Researcher: The nanobody covers a largely helical surface of a cysteine-rich CPCC domain-containing protein from Stappiaceae.

The target is MNRQTACKCCGYNTIGPEGDDSYEICPVCFWEADPVQNANPEFAGGANVPSPDEARRTFSAIGACEPRFLEQVRMPHFTEFPENN

The starting nanobody is QVQLVESGGGPVEAGGSLRLSCAASGRTDDILAMAWFRQAPGKEREFLSVLLLSTDFTSIADSVKGRFTMSRDPAKITVYLQMNGLKPEDTAVYYCAAKVRVGPGVIRDDDAVDDWGQGTQVTVSS

Here is the predicted structure of the unmutated complex.
Amino acid sequence: MNRQTACKCCGYNTIGPEGDDSYEICPVCFWEADPVQNANPEFAGGANVPSPDEARRTFSAIGACEPRFLEQVRMPHFTEFPENN
Amino acid sequence: QVQLVESGGGPVEAGGSLRLSCAASGRTDDILAMAWFRQAPGKEREFLSVLLLSTDFTSIADSVKGRFTMSRDPAKITVYLQMNGLKPEDTAVYYCAAKVRVGPGVIRDDDAVDDWGQGTQVTVSS
């Protein structure tokens, strides 16, 4: 019923059904769902310091959208994987 | 494609130190991060450390924190693993890894690694 949607940074289904406009913080990578940044891959300095493109690169490298969140993030749950939602 | 060549492995006595190097060549401009892994006989490959090339941020796995450090040469794409206080249980093949593509996954998950080195053997005698 209440399907989760994909975080634009990490791609896991961690954001509520309101999606890109929710301002929710992804528990897997700590990206905040800022609608302006989510729509503009190069836009830094919104709710998140890095742009979406920067955050995706950082996530791929270290598992968080920024190094400062590395001790706060978690692994995705089974249901959060794209193929399991 | 990135080619990775590890060096610096070999035999070492317990309590000793060793520095591994990994030189990257090929399309190195696109490398996002470099990492070290190891695999002991009969065990799964274990993530040890990662260096994010954009900021030089490093993270070290808890199992080796305080003994191992990762760094890079500022002039070229070469990373190092300094290993101190070596123990017999550190005996393994050590692998350099590179992440070049954004997703899927994170470099510490070995399925997400884009390019691997061939590995260098470290053997710690008691």

Modeller: Nothing here is measured: structures and binding effects all come from computation. Numbering is sequential along each chain, without an antibody scheme. Each candidate is compared with the parent sequence, the best so far.

Researcher: What do the binder substitutions L32->I and K99->R do?

Modeller: They are predicted to be tolerated, with no real change. I32 in CDR1 still lies against the target's R57, and R99 in CDR3 against its S60. Both keep their chemical character.

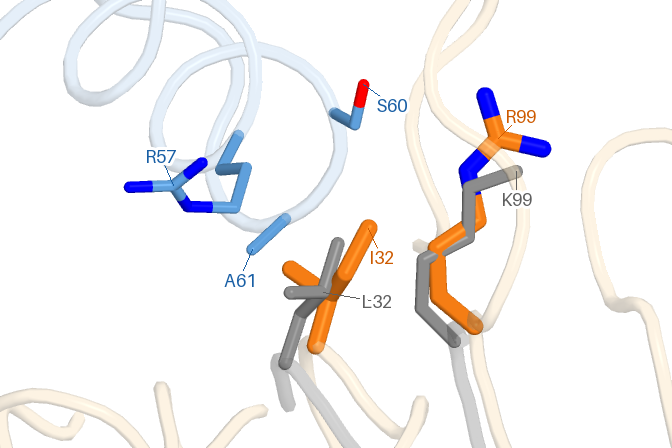
L32->I and K99->R near R57 and S60, with old side chains gray, new ones orange and target residues blue. Throughout, dashed lines are the polar contacts of just the one model drawn; the text follows the consensus of the predictions, so the two can differ.

Researcher: And K99->L with R101->N?

Modeller: That candidate is far inferior by the score, with no reliable placement on the target. Both CDR3 residues lay by the target's S60, R101 only marginally. Either lost positive charge could matter.

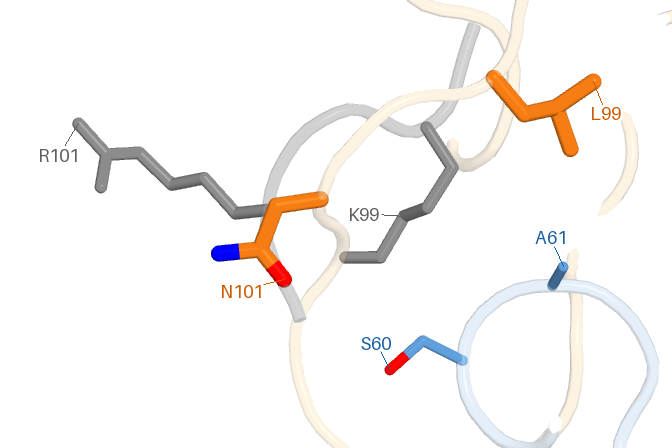
K99->L and R101->N beside target S60 and A61.

Researcher: What about F57->W and V106->I?

Modeller: The pair is predicted to bind worse. W57 in CDR2 keeps the target's I62, P67 and L70, while I106 in CDR3 trades target F59 for A61. Binder I107 moves its backbone hydrogen bond from S60 to A61, and both it and A33 lose packing on A61. Extra bulk may displace the loop.

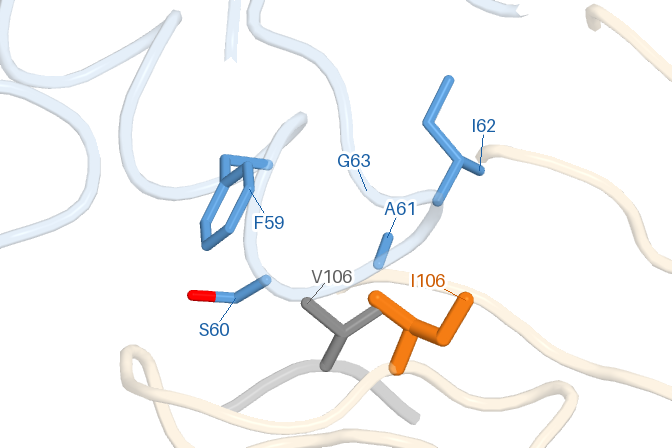
V106->I along target F59 to G63.

Researcher: Suppose we combine L52->F, K99->L and G105->N.

Modeller: Expect a much weaker binder, without a dependable pose. L52 in CDR2 grazed the target's T58, A61, I62 and P67, and G105 its S60. Crowding is plausible, as is the repeated loss of K99.

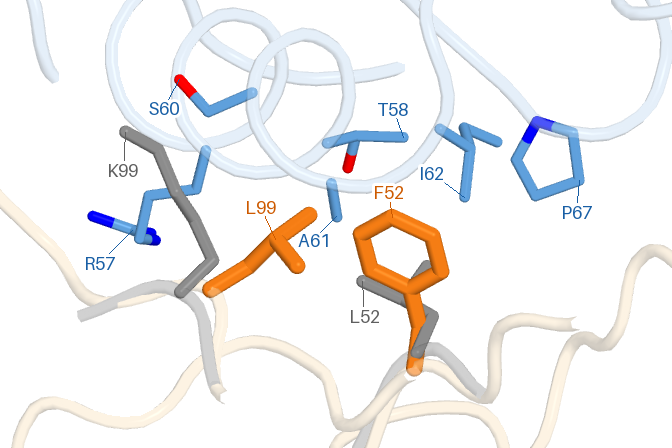
L52->F and K99->L overlaid on the parent pose near target T58, S60 and P67.

Researcher: How do L32->S and V102->I fare?

Modeller: They are predicted to destabilize the complex severely, leaving its arrangement uncertain. L32 rested on the target's R57, and V102 in CDR3 on R56 and R57. Arginine's hydrocarbon stem offers nonpolar packing that serine probably cannot use.

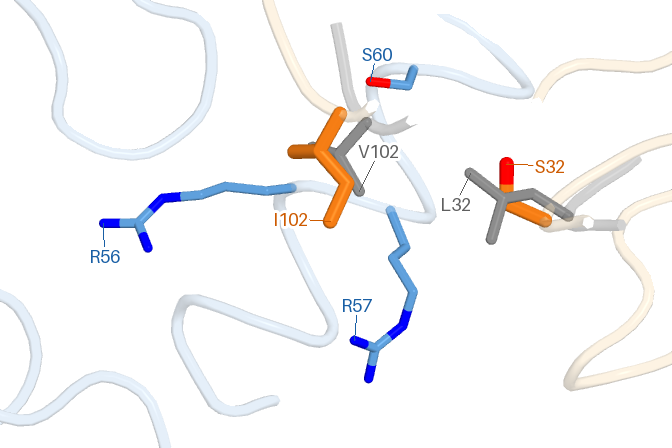
V102->I and L32->S near target R56 and R57.

Researcher: And L32->S with R108->K?

Modeller: Predicted binding is far worse, and no convincing pose emerges. R108 in CDR3 hydrogen-bonded to the backbone of target I62. Lysine is shorter and might miss it, though S32 could explain the result alone.

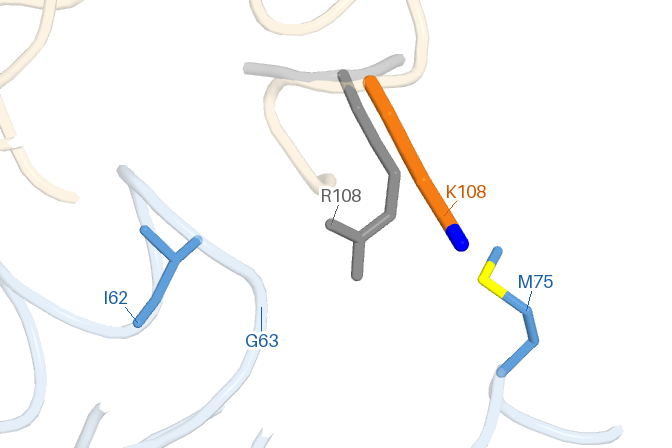
R108->K overlaid on the parent pose by target I62 and G63.

Researcher: What happens with G105->V and R108->Q?

Modeller: This candidate is inferior by the score. V105 still only brushes the target's S60, and binder P104 gains packing on Y12. Q108 loses the hydrogen bond to target I62, a plausible source of the decline.

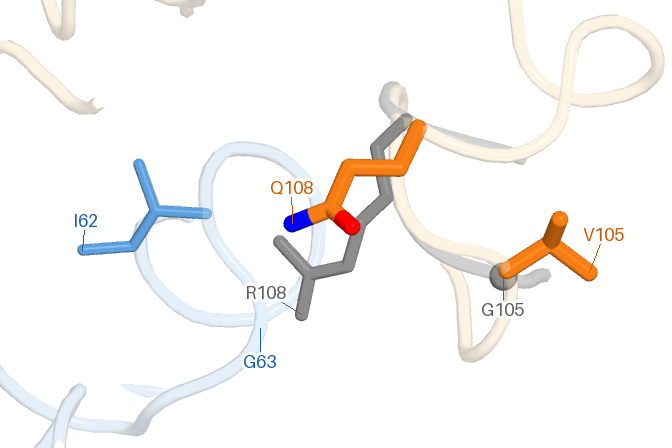
R108->Q and G105->V near target I62 and G63.

Researcher: Take L32->D, L52->N and R101->G.

Modeller: The trio is predicted to be highly damaging, with no settled pose. Aspartate could in principle pair with the target's R57, but it sacrifices leucine's nonpolar surface, as does N52. Glycine may also loosen CDR3.

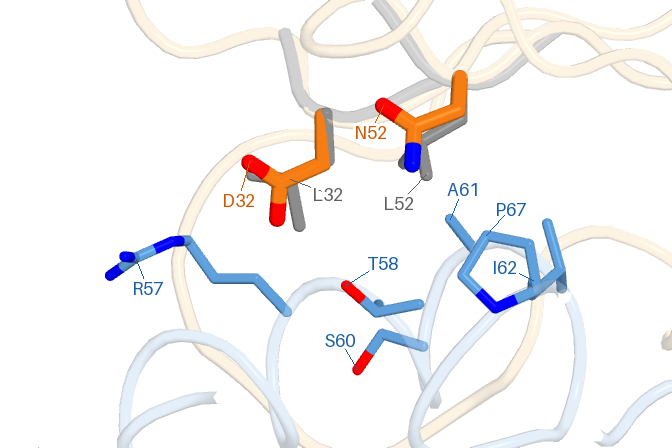
L32->D and L52->N overlaid on the parent pose near target R57, T58 and P67.

Researcher: What of I107->R and R108->Q?

Modeller: They are expected to give a far weaker binder that cannot be placed reliably. I107 packed on the target's A61 and bonded to the backbone of S60. A charge probably suits alanine's methyl group poorly, and R108's bonding group goes too.

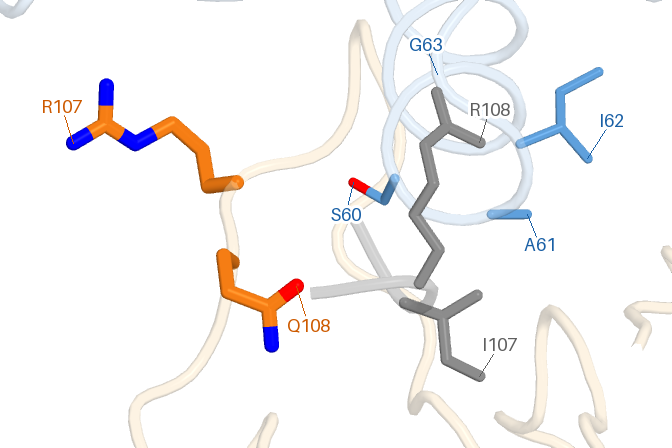
R108->Q and I107->R overlaid on the parent pose along target S60 to G63.

Researcher: And L32->E, L52->S and R101->F?

Modeller: By the score they are greatly inferior, and the pose is uncertain. Polar groups again replace the leucines facing target R57 and T58, although F101 prevents a clean attribution.

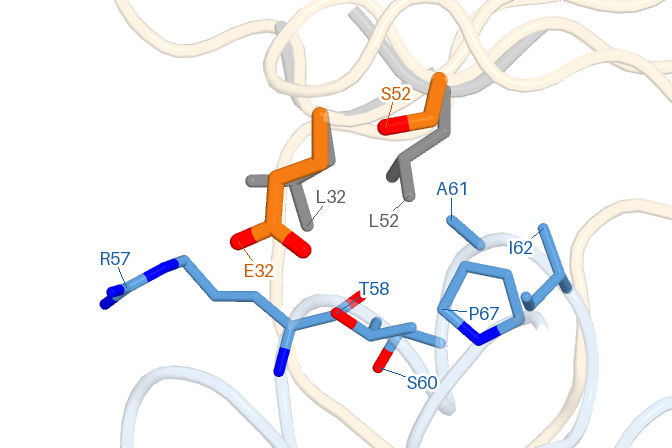
L32->E and L52->S overlaid on the parent pose near target R57, T58 and I62.

Researcher: How about L32->E with I107->K?

Modeller: The complex is predicted to be strongly destabilized, with no trustworthy geometry. Charges replace the nonpolar groups against target R57 and A61, and may be costly to strip of water.

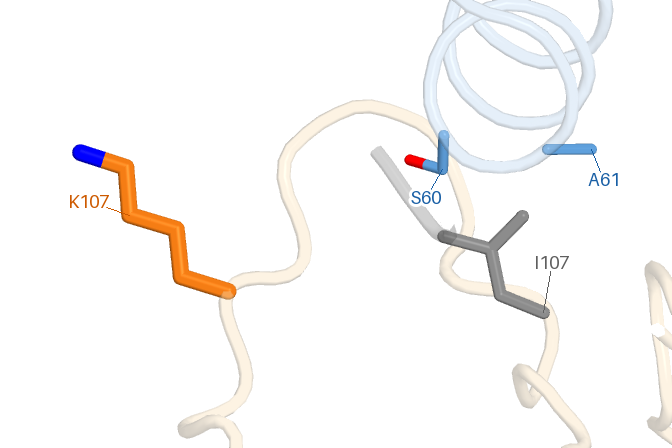
I107->K overlaid on the parent pose by target S60 and A61.

Researcher: And L32->E with S59->P?

Modeller: That is predicted to bind much worse, again lacking a credible pose. Binder S59 scarcely reached target L70, but proline could distort CDR2. Losing leucine against target R57 is also a suspect.

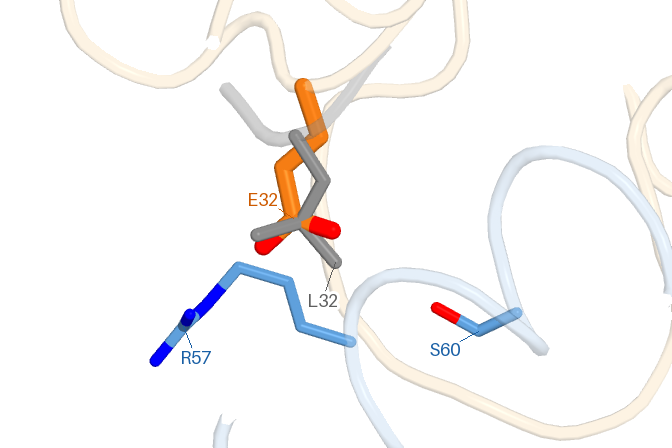
L32->E near target R57 and S60.

Researcher: Consider A33->I, L52->Q and F57->W.

Modeller: The predicted damage is large, and placement is unreliable. A33 in CDR1 sat against target A61, where isoleucine may not fit. Q52 and W57 also alter the side facing target I62 and P67.

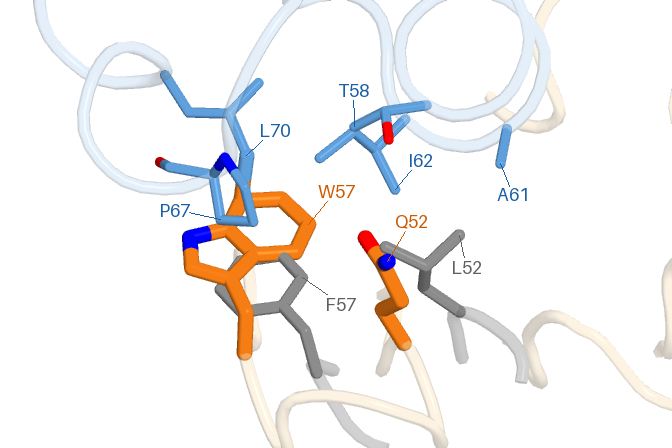
F57->W and L52->Q near target I62, P67 and L70.

Researcher: What about P104->R, V106->P and I107->M?

Modeller: This candidate is predicted to bind better and becomes the parent sequence. P106 keeps the target's F59 and G63 but leaves I62, which binder V50 now contacts. M107 retains packing on A61 and makes backbone hydrogen bonds with both S60 and A61. R104, like the proline before it, has no stable contact. Proline at 106 may preshape CDR3, but no substitution is isolated.

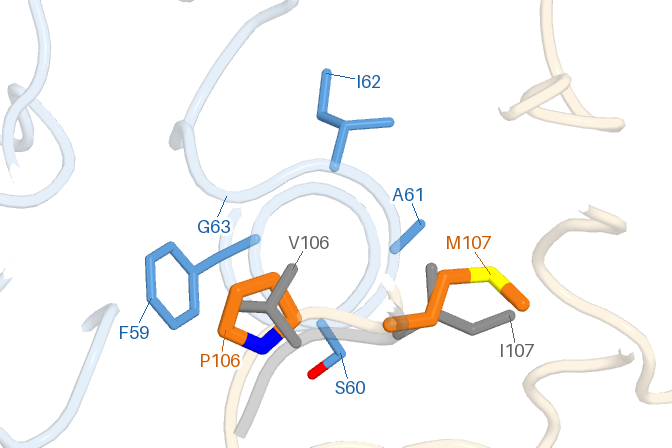
V106->P and I107->M along target F59 to G63.

Researcher: From there, what do A33->G and G105->K do?

Modeller: They are predicted to be advantageous, so both join the parent sequence. G33 largely withdraws from target A61, and K105, like the glycine, only skims Y12 and S60. The gains lie elsewhere: binder L52 packs on target T58 and P67, and R104 makes a backbone hydrogen bond to Y12. Removing a methyl group may let the binder settle closer.

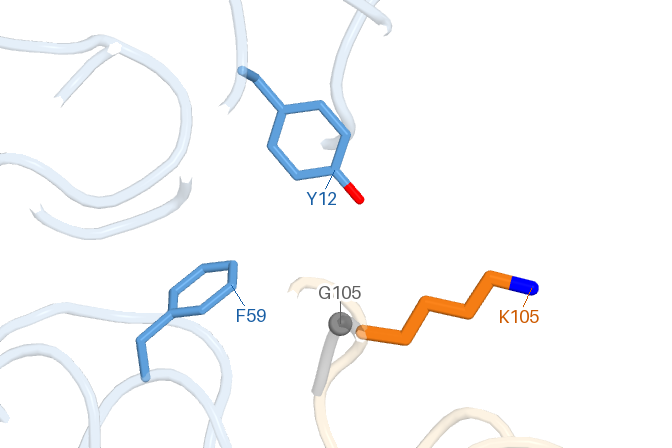
G105->K beside target Y12 and F59.

Researcher: And L52->M, S54->T and G103->Q?

Modeller: A much weaker binder is expected, with no clear pose. L52 packed on target T58 and P67, binder S54 hydrogen-bonded to target E54, and G103's backbone to S60. Shape may matter here, since the first two substitutions are chemically mild.

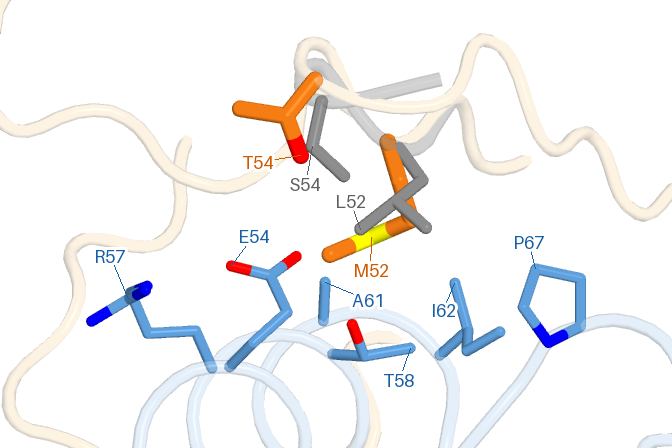
L52->M and S54->T overlaid on the parent pose near target E54, T58 and P67.

Researcher: How do R104->K and P106->Y compare?

Modeller: They are far inferior by the score, and the binder shifts. In this parent, R104 packs on the target's G11, Y12 and P82 and forms a salt bridge with E83. Neither new residue holds a contact. Binder L52 leaves P67, and M107 and R108 lose their bonds to S60 and I62. Tyrosine may be too large for proline's place by target F59 and G63.

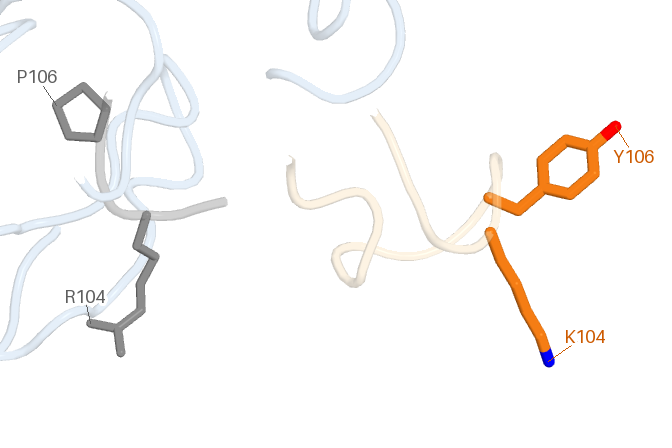
R104->K and P106->Y, with the old binder overlaid on the new pose and no target residue close enough to draw.

Researcher: What about R104->P, M107->L and D110->P?

Modeller: Predicted binding is essentially unchanged, so the parent stays. P104 keeps its packing and backbone bond with target Y12 but gives up G11, P82 and E83. L107 packs on A61 and bonds to both S60 and A61, while position 110 remains out of contact. The salt bridge seems dispensable, unless the other substitutions compensate.

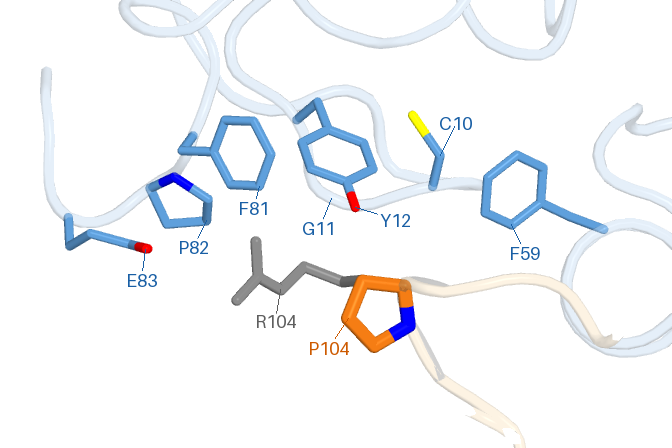
R104->P near target Y12, P82 and E83.

Researcher: And R101->N with G103->Q?

Modeller: The pair is predicted to destabilize the complex. N101 still grazes target S60 and Q103 keeps the backbone bond to it, yet binder R108 loses its bond to I62. Local contacts do not explain this, though CDR3 may adjust its shape.

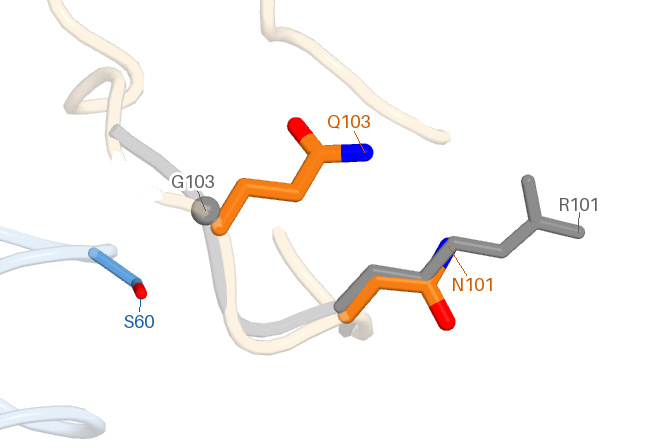
G103->Q and R101->N beside target S60.

Researcher: Which design comes out best overall?

Modeller: The one carrying A33->G, P104->R, G105->K, V106->P and I107->M. It is far superior to the start by the score, with a confidently modelled interface.

Its sequence is QVQLVESGGGPVEAGGSLRLSCAASGRTDDILGMAWFRQAPGKEREFLSVLLLSTDFTSIADSVKGRFTMSRDPAKITVYLQMNGLKPEDTAVYYCAAKVRVGRKPMRDDDAVDDWGQGTQVTVSS

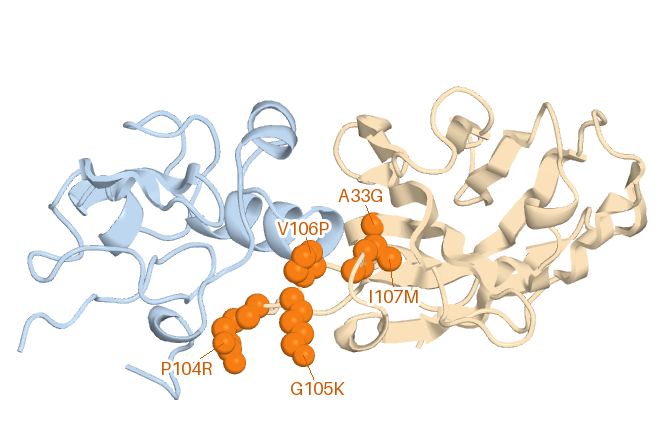
The final complex, with the target pale blue, the binder pale orange and substituted side chains as orange spheres.

Researcher: So what does this target want from a binder?

Modeller: The predictions favor nonpolar packing along its helical surface: leucine or isoleucine at binder position 32 and valine at 102 against target R57, and V50, L52 and F57 around target I62 and P67. They favor a small residue at 33, proline at 106, and methionine or leucine at 107 against target A61.

Hydrogen bonds complete the modelled interface, from the backbones of 103 and 107 to target S60, R108 to I62, S54 to E54, and 104, as arginine or proline, to Y12. Position 99 appears to suit lysine or arginine.

The predictions disfavor polar residues at 32 and 52, charge at 107, bulk at 33 and 106, and replacing R101, G103 or R108. Because substitutions always came in groups, each of these preferences is an inference.